# Designing a minibinder for a Muribaculaceae HEAT repeat protein

The target is a HEAT repeat domain-containing protein from Muribaculaceae.

Target sequence: MEEVNRMLLTEIKRRFFVFRNGLIADTLRQQGSPYRYIFGLNLPQLSEIAKTIPHSADMAMALIDNDNTRESQLIAPLVFPNIEMTEAIAIEWLRKAKSTEAIDVFCLKQLRENSLAENIISEIQYSDSDLDRYAVLRLLFGLIPNKMDFAKRYALSELERNNDVTRFSAMQLLNEIEFIDADKTSQ

Starting binder: MSKERERYEKIIAELVEYLKSGSILSRKAKAALKKAKEASEEVSKTDDEEIKQLFFFFKDNLEFFLN

Structure prediction before any mutation:
């Protein structure tokens, strides 16, 4: 079991290497991507690779656990069977993700319309982790116009923190809330 | 040429900002993708390989989330 996964993980990394793009990898590094290894694949390329590997919780967890490689953490949510997703698993993934990019793929591919979003926010909303705070903003964007008062207060609090990880997302969430409010008053 | 590069860089910057925010599903992110798709044929013909690769990388990533 472990030896088969190890062989598959090696083959997956070989696929990343085949499609590598040095210009993109350098750009992502310059933009602040934290990974030791960046191959520069886009999401459609990772989706095609994901179609050729086993879709299982064990494979997905092995891929997210490789926090040295950007593409490993991005492809992981593409091979996780969504029916097996739980609040506990989602929180574990968020704690393991090392980038806003990994959080984006996870949230948008596994949690976009998932009923777990409110529970996850409730669990992590007081975290001191910048990435947890980013994930809350990401999930709130999918929940509005529900939870509008909470989303507005949370985004205002994040803008006051003036944190480079969250401030643009917080500003964009407030802009969307203000648009929704303005549309309601013009009715 | 430098005017065209500046315009493409602005489109790329918008794509990057929406990809890094929680606003990928917003009206503004959809508008940025539409603008990029309208420019795609023009960009595909440029001899600026750096701009071409960056443009399509970020456009294809944003499109992936919206489909």
């Amino acid at each position: 079991m472990e030896e088969v996964n190890r062989m598959l993980l090696t083959e997956i990394k070989r696929r990343f290497f085949v499609f590598r793009n040095g210009l993109i990898a350098d750009t992502l590094r310059q933009q602040g991507s934290p990974y030791r290894y960046i191959f520069g694949l886009n999401l459609p390329q990772l989706s095609e690779i994901a179609k050729t590997i086993p879709h299982s919780a064990d494979m997905a967890m092995a891929l997210i656990d490789n926090d040295n490689t950007r593409e490993s953490q991005l492809i992981a949510p593409l091979v996780f069977p969504n029916i097996e997703m739980t609040e506990a698993i989602a929180i574990e993934w968020l704690r393991k993700a090392k980038s806003t990019e990994a959080i984006d793929v996870f949230c948008l591919k596994q949690l976009r319309e998932n009923s777990l979003a409110e529970n996850i926010i409730s669990e992590i909303q007081y975290s001191d982790s910048d990435l947890d705070r980013y994930a809350v903003l990401r999930l709130l964007f999918g929940l509005i116009p529900n939870k509008m008062d909470f989303a507005k207060r949370y985004a205002l609090s994040e803008l006051e923190r003036n944190n480079d990880v969250t401030r643009f997302s917080a500003m964009q969430l407030l802009n969307e809330i203000e648009f929704i409010d303005a549309d309601k008053t013009s009715q | 040429m430098s005017k065209e590069r500046e315009r493409y860089e602005k489109i790329i910057a918008e794509l990057v900002e929406y990809l890094k925010s929680g606003s990928i599903l917003s009206r503004k992110a959809k508008a940025a993708l539409k603008k990029a798709k309208e420019a795609s044929e023009e960009v595909s013909k440029t001899d600026d390989e750096e701009i071409k690769q960056l443009f399509f990388f970020f456009k294809d990533n944003l499109e992936f989330f919206l489909n």

All structures and binding effects here are computational predictions, not experimental measurements.

1. The starting binder is the first template, the design to beat. Its R27, in helix 2, lies against target F179, and its L54, in helix 3, against target T27. With R27E and L54T, is predicted binding stronger or weaker? Weaker, so the template stays. E27 finds no lasting partner, and T54 only grazes target L23, I24 and T27. Both side chains are shorter, and glutamate may also be unwelcome near the target's acidic E176.

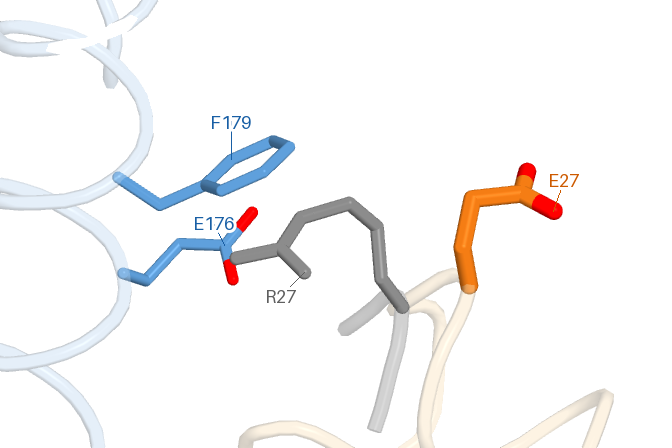
Binder change R27E near target E176 and F179, with the old side chain gray, the new one orange and target residues blue. Each close-up shows one of several predicted models, with close polar atoms joined by dashes; the text follows the consensus of the predictions, so the two can differ.

2. Binder F65, in helix 3, sits among target L43, D104, V105 and L108, and its backbone hydrogen-bonds to R112. Could F65Y, together with L54F beside target T27, boost predicted affinity? No, it likely falls, and both changes are dropped. Y65 keeps the old contacts and F54 adds target I24, but the binder's loop after helix 1 loses touch with target L108, R138 and Q172. The bulkier residue at 54 may alter how the binder sits.

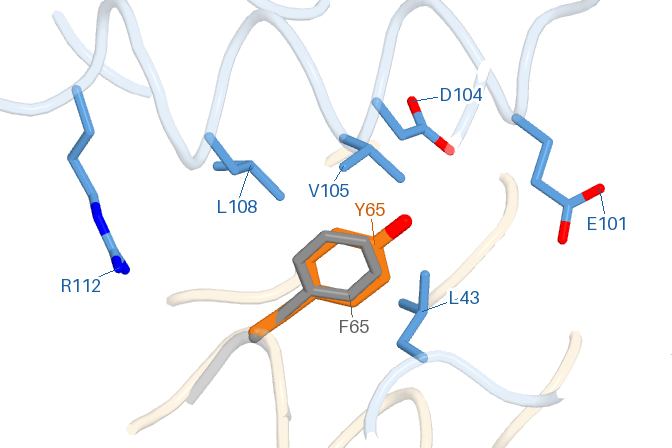
F65Y with target L43, E101, D104, V105, L108 and R112.

3. Binder S26, in that loop, touches target F141. Would a design pairing S26T with F65Y, at the site around target L43, be expected to beat the template? Most likely, yes, and it becomes the new template. T26 reaches target E176 as well as F141, plausibly through its extra methyl group. Y65 keeps phenylalanine's contacts, while binder E17 and the backbone of F64 gain hydrogen bonds to target Q172 and K109. Neither change is tested alone, so they share the credit.

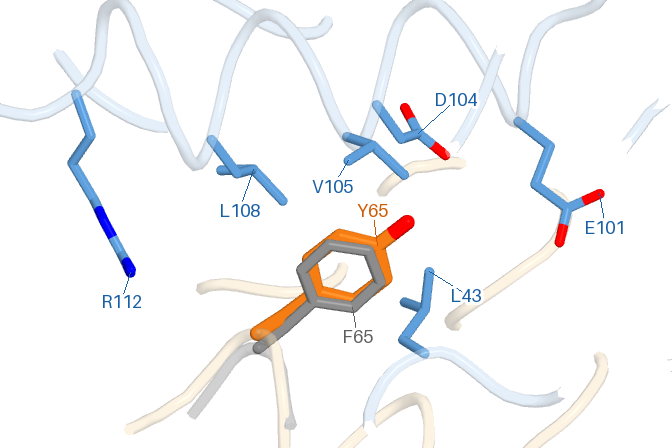
F65Y among target L43, E101, D104, V105, L108 and R112.

4. In helix 3, binder E50 rests against target L23, and F58 skims target T27 and Q31. Do E50F and F58W make modelled binding stronger or weaker? Weaker, and neither is kept. F50 still meets L23 and W58 reaches target L28, but binder Q53 loses its contact with L23. Larger rings may simply displace useful neighbours here.

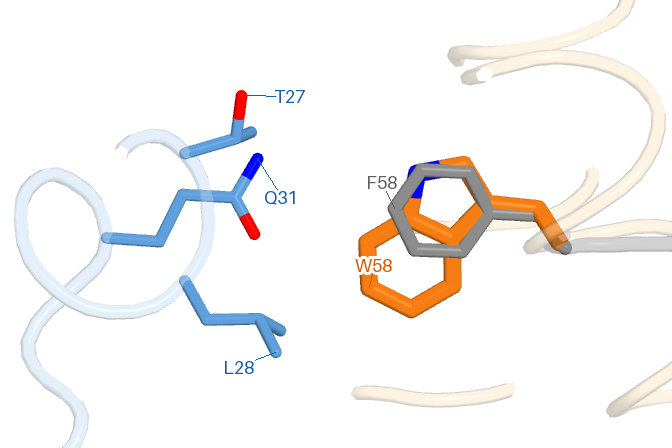
F58W beside target T27, L28 and Q31.

5. The binder's loop residue S23 nestles against target F141 and Q172, whereas F58 is marginal to the interface. Could S23Y with F58L raise predicted affinity? No, it likely drops, and the template stands. Y23 only brushes target R138, and L58 holds no contact. Binder I24 and L25 leave target L108, and T26 leaves F141. Tyrosine is probably too large for the serine's place, forcing the loop to rearrange.

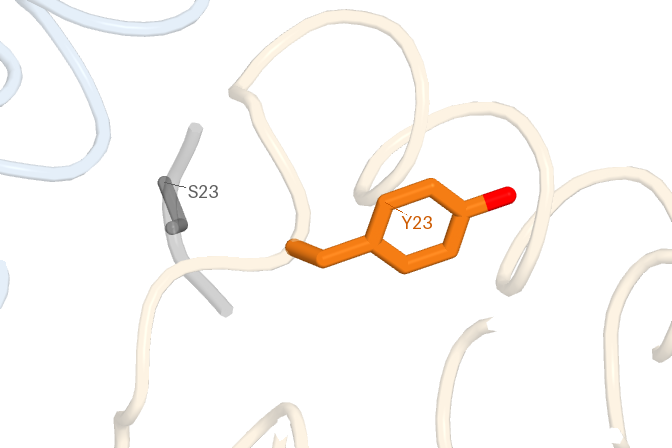
S23Y, with the old binder laid onto the new pose and no target residue close enough to draw.

6. In the template, binder R27 only skirts target E176, F179 and D183. Binder F64 touches target L43, P44, S47, L78 and K109. If built with R27P and F64D, would the design be expected to bind better? Probably not; the two come out about even, and the template stays. P27 remains peripheral. D64 gives up S47 and L78 but keeps L43 and P44 and forms a salt bridge with K109. The charge pairing may compensate for the lost ring.

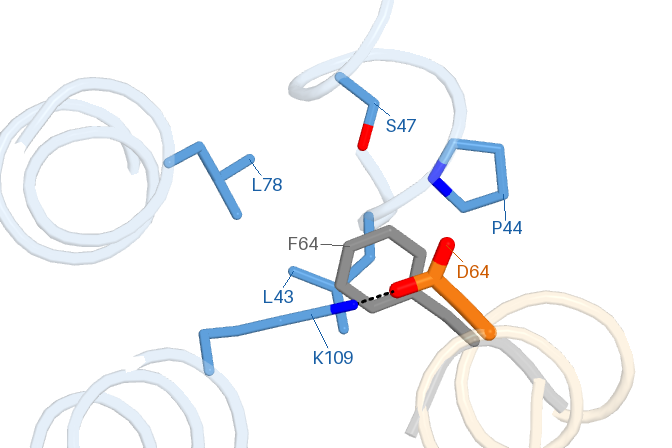
F64D with target L43, P44, S47, L78 and K109.

7. Next come S23K, at the binder serine touching target F141 and Q172, and Y65F, which removes the hydroxyl from the ring by target L43 and D104. Is predicted binding stronger or weaker? Much weaker, and both are discarded. K23 keeps its neighbours and even hydrogen-bonds to Q172. However, the backbone bonds from binder 64 and 65 to target K109 and R112 disappear, as does the bond from binder E17 to Q172. The end of helix 3 may be less well seated, though the contacts hardly explain so large a fall.

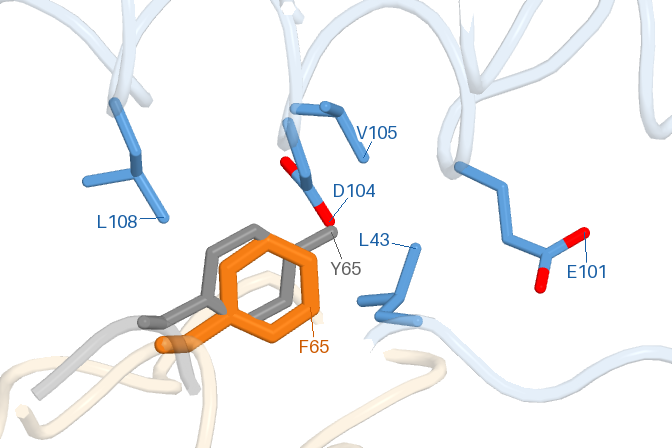
Y65F with target L43, E101, D104, V105 and L108.

8. In helix 3, binder Q53 hydrogen-bonds to target N21 and touches L23, while D60 lies against target P44. Could Q53F and D60W improve predicted binding? No, it likely falls sharply, and the template is retained. The complex cannot be modelled with confidence, so its new contacts are unknown. Phenylalanine cannot make glutamine's side-chain hydrogen bond, and tryptophan may crowd P44, but either explanation is tentative.

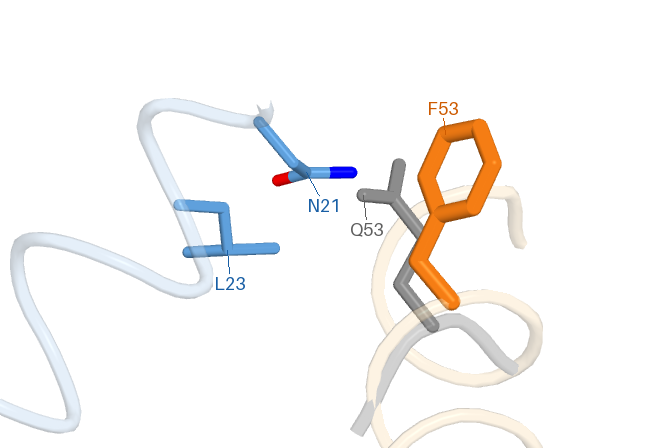
Q53F with target N21 and L23.

9. Binder S21, at the end of helix 1, touches target F168, and its backbone hydrogen-bonds to S169. Would S21A, combined with F58D at the fringe near target T27 and Q31, be expected to outperform the template? Probably not; it falls short and is set aside. A21 meets target Q172 instead of its former partners, and D58 engages nothing steadily. Serine may help position the turn into the loop, and a charge at 58 may disturb the binder's own packing.

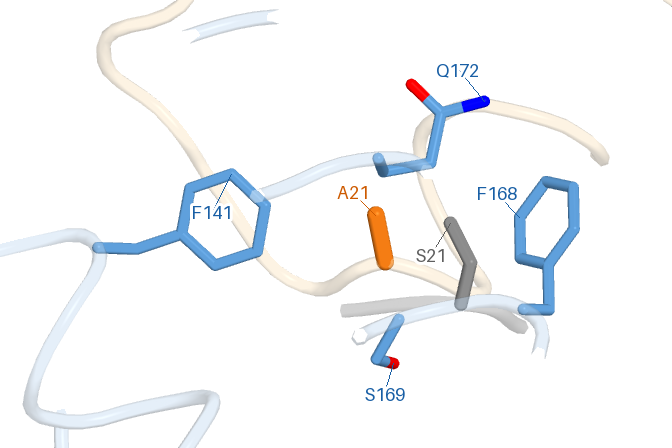
S21A with target F141, F168, S169 and Q172.

10. Binder V16, in helix 1, just brushes target Q31, and Y65 sits against target L43, D104, V105 and L108. With V16I and Y65F, is computed binding stronger or weaker? Weaker, so the template holds. I16 makes fuller contact with Q31, but the backbone bond from 65 to target R112 is lost again, along with the contacts of binder I24 with L108 and T26 with E176. Both returns to phenylalanine hint that tyrosine suits this template, although the starting F65 did make the R112 bond.

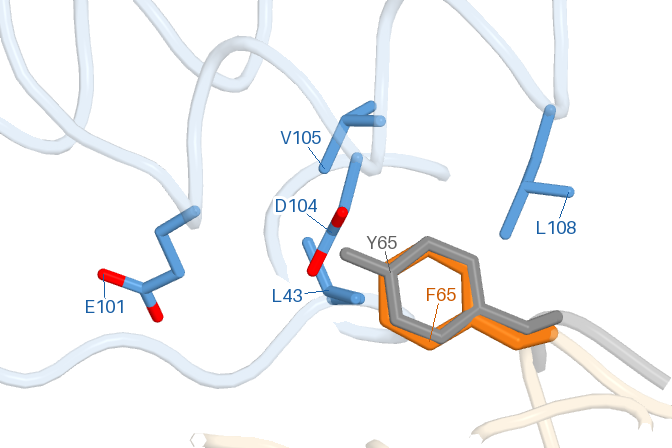
Y65F beside target L43, E101, D104, V105 and L108.

11. Binder G22 opens the loop, its backbone hydrogen-bonded to target R138. Could G22N, along with V16I near target Q31, boost predicted affinity? No, it likely drops a long way, and neither change survives. The binder shifts on the target, leaving N22 and I16 without stable partners, and binder S21 and S23 lose target S169 and F141. Since V16I caused no such shift in design 10, G22N is the likelier culprit. Glycine may permit a turn, or a close approach, that a side chain obstructs.

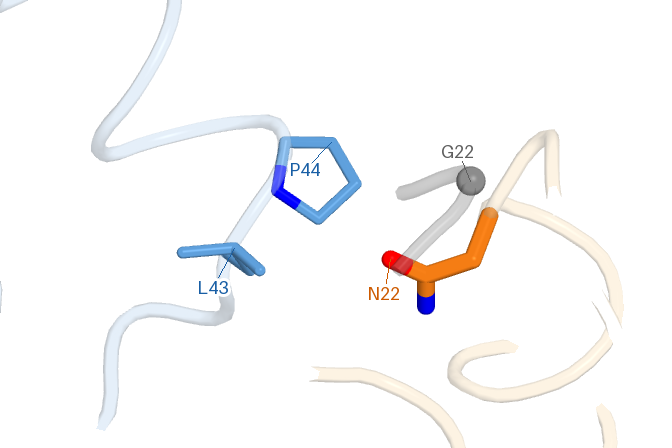
G22N near target L43 and P44, with the old binder laid onto the new pose.

12. Binder T26 touches target F141 and E176, and L54 touches target T27. Would a design with T26S and L54A be predicted to beat the template? Probably not; it does worse and is dropped. S26 only grazes E176, and A54 only grazes target I24. Binder F58 now reaches T27, but helix 3 loses contacts with target L23, P44 and L78. Trimming both side chains probably leaves a looser fit.

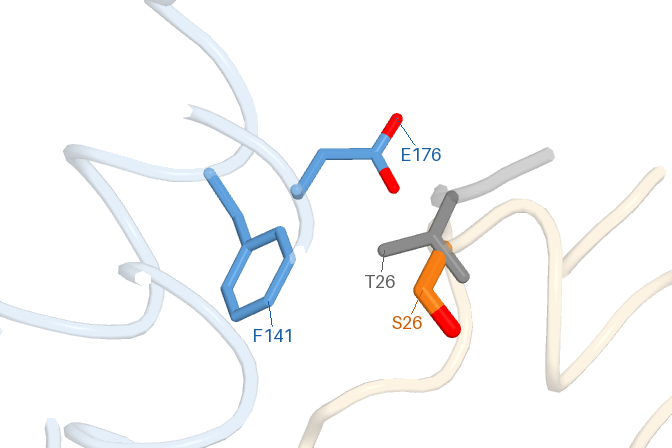
T26S with target F141 and E176.

13. Binder E17, in helix 1, hydrogen-bonds to target Q172, and Y65 occupies the site around target L43 and D104. Do E17D and Y65W make predicted binding stronger or weaker? Weaker, leaving the template unchanged. The shorter D17 touches target F168 instead. W65 loses D104 and the backbone bond to R112, while binder D60 and F64 lose target P44 and L78. The double ring may be too large to let helix 3 settle.

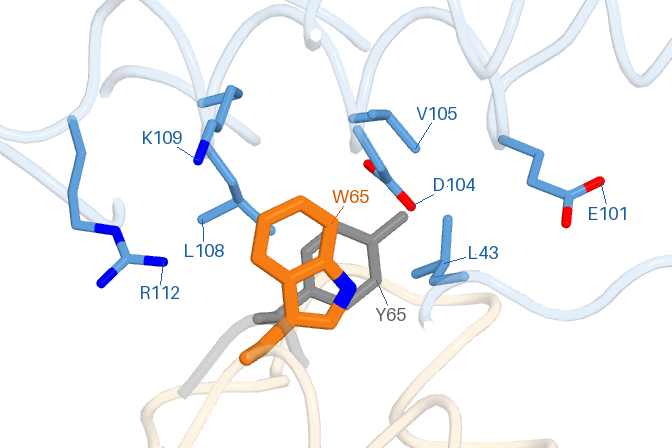
Y65W with target L43, E101, D104, V105, L108, K109 and R112.

14. Two binder acids change next: E17, bonded to target Q172, and D60, against target P44. Could E17M and D60N boost predicted affinity? Yes, they likely do, and this becomes the template. M17 only skims Q172, N60 keeps P44, and binder F64 loses its backbone bond to target K109, so the contacts do not explain the gain. Removing negative charge may help against a target surface with several acids, but the two changes cannot be separated.

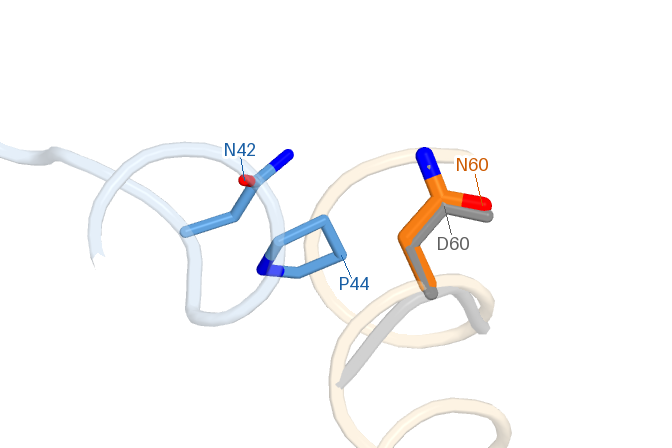
D60N with target N42 and P44.

15. Binder L19, in helix 1, lightly touches target D104. Binder S21 now meets target F168 and Q172 and keeps its backbone bond to S169. Would L19A with S21T be expected to surpass the template? Probably not; it falls short, and neither is adopted. A19 stays marginal, T21 keeps F168 and S169 but loses Q172, and binder L25 loses target R112. Threonine's branch may fit the turn less well, or alanine may give the loop less support.

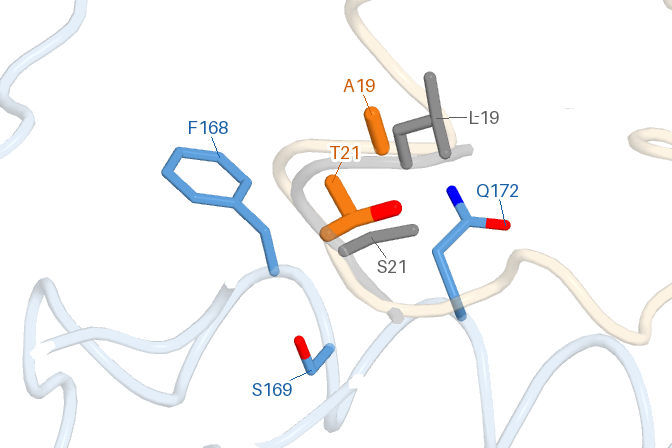
S21T and L19A, with target F168, S169 and Q172.

The best design overall is design 14, which carries E17M, S26T, D60N and F65Y and is predicted to bind better than the start.

Final binder: MSKERERYEKIIAELVMYLKSGSILTRKAKAALKKAKEASEEVSKTDDEEIKQLFFFFKNNLEFYLN

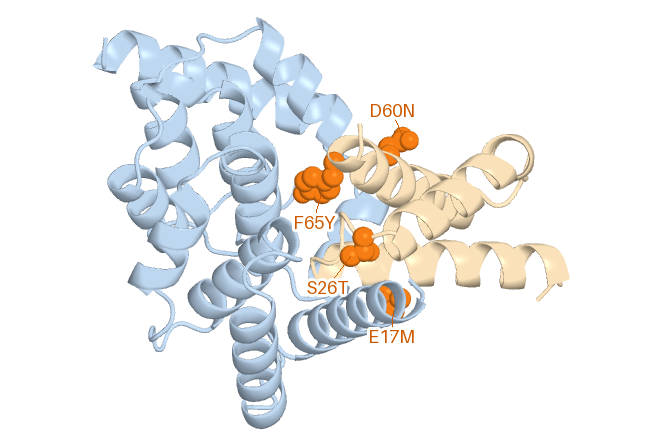
The final complex, with the target pale blue, the binder pale orange and side chains that differ from the start as orange spheres.

The predictions favor an interface carried by the binder's helix 3 and the loop after helix 1, though paired changes leave each individual preference an inference. Along helix 3, they favor glutamine at 53 for target N21, a medium hydrophobic leucine at 54 for T27, and a compact, neutral asparagine at 60 for P44. Binder F57, against target I24, L28 and N42, and N61, bonded to the backbone of L43, are central but never varied. Position 64 takes phenylalanine or perhaps an acid that pairs with target K109, and 65 appears to prefer tyrosine beside L43, V105 and L108.

Around the loop, the predictions favor small residues at 21 to 23 (serine, glycine, serine) facing target F168, R138 and F141. Hydrophobic I24 and L25 cover target L108, and threonine at 26 spans F141 and E176. Binder R27 ends up paired with target D183, though proline seems tolerable there, and position 17 needs no hydrogen bond to Q172. The predictions argue against a side chain at 22, long or bulky residues at 23, an acid at 27, replacing F58, aromatic rings at 50, 53, 54 or 60, and tryptophan at 65.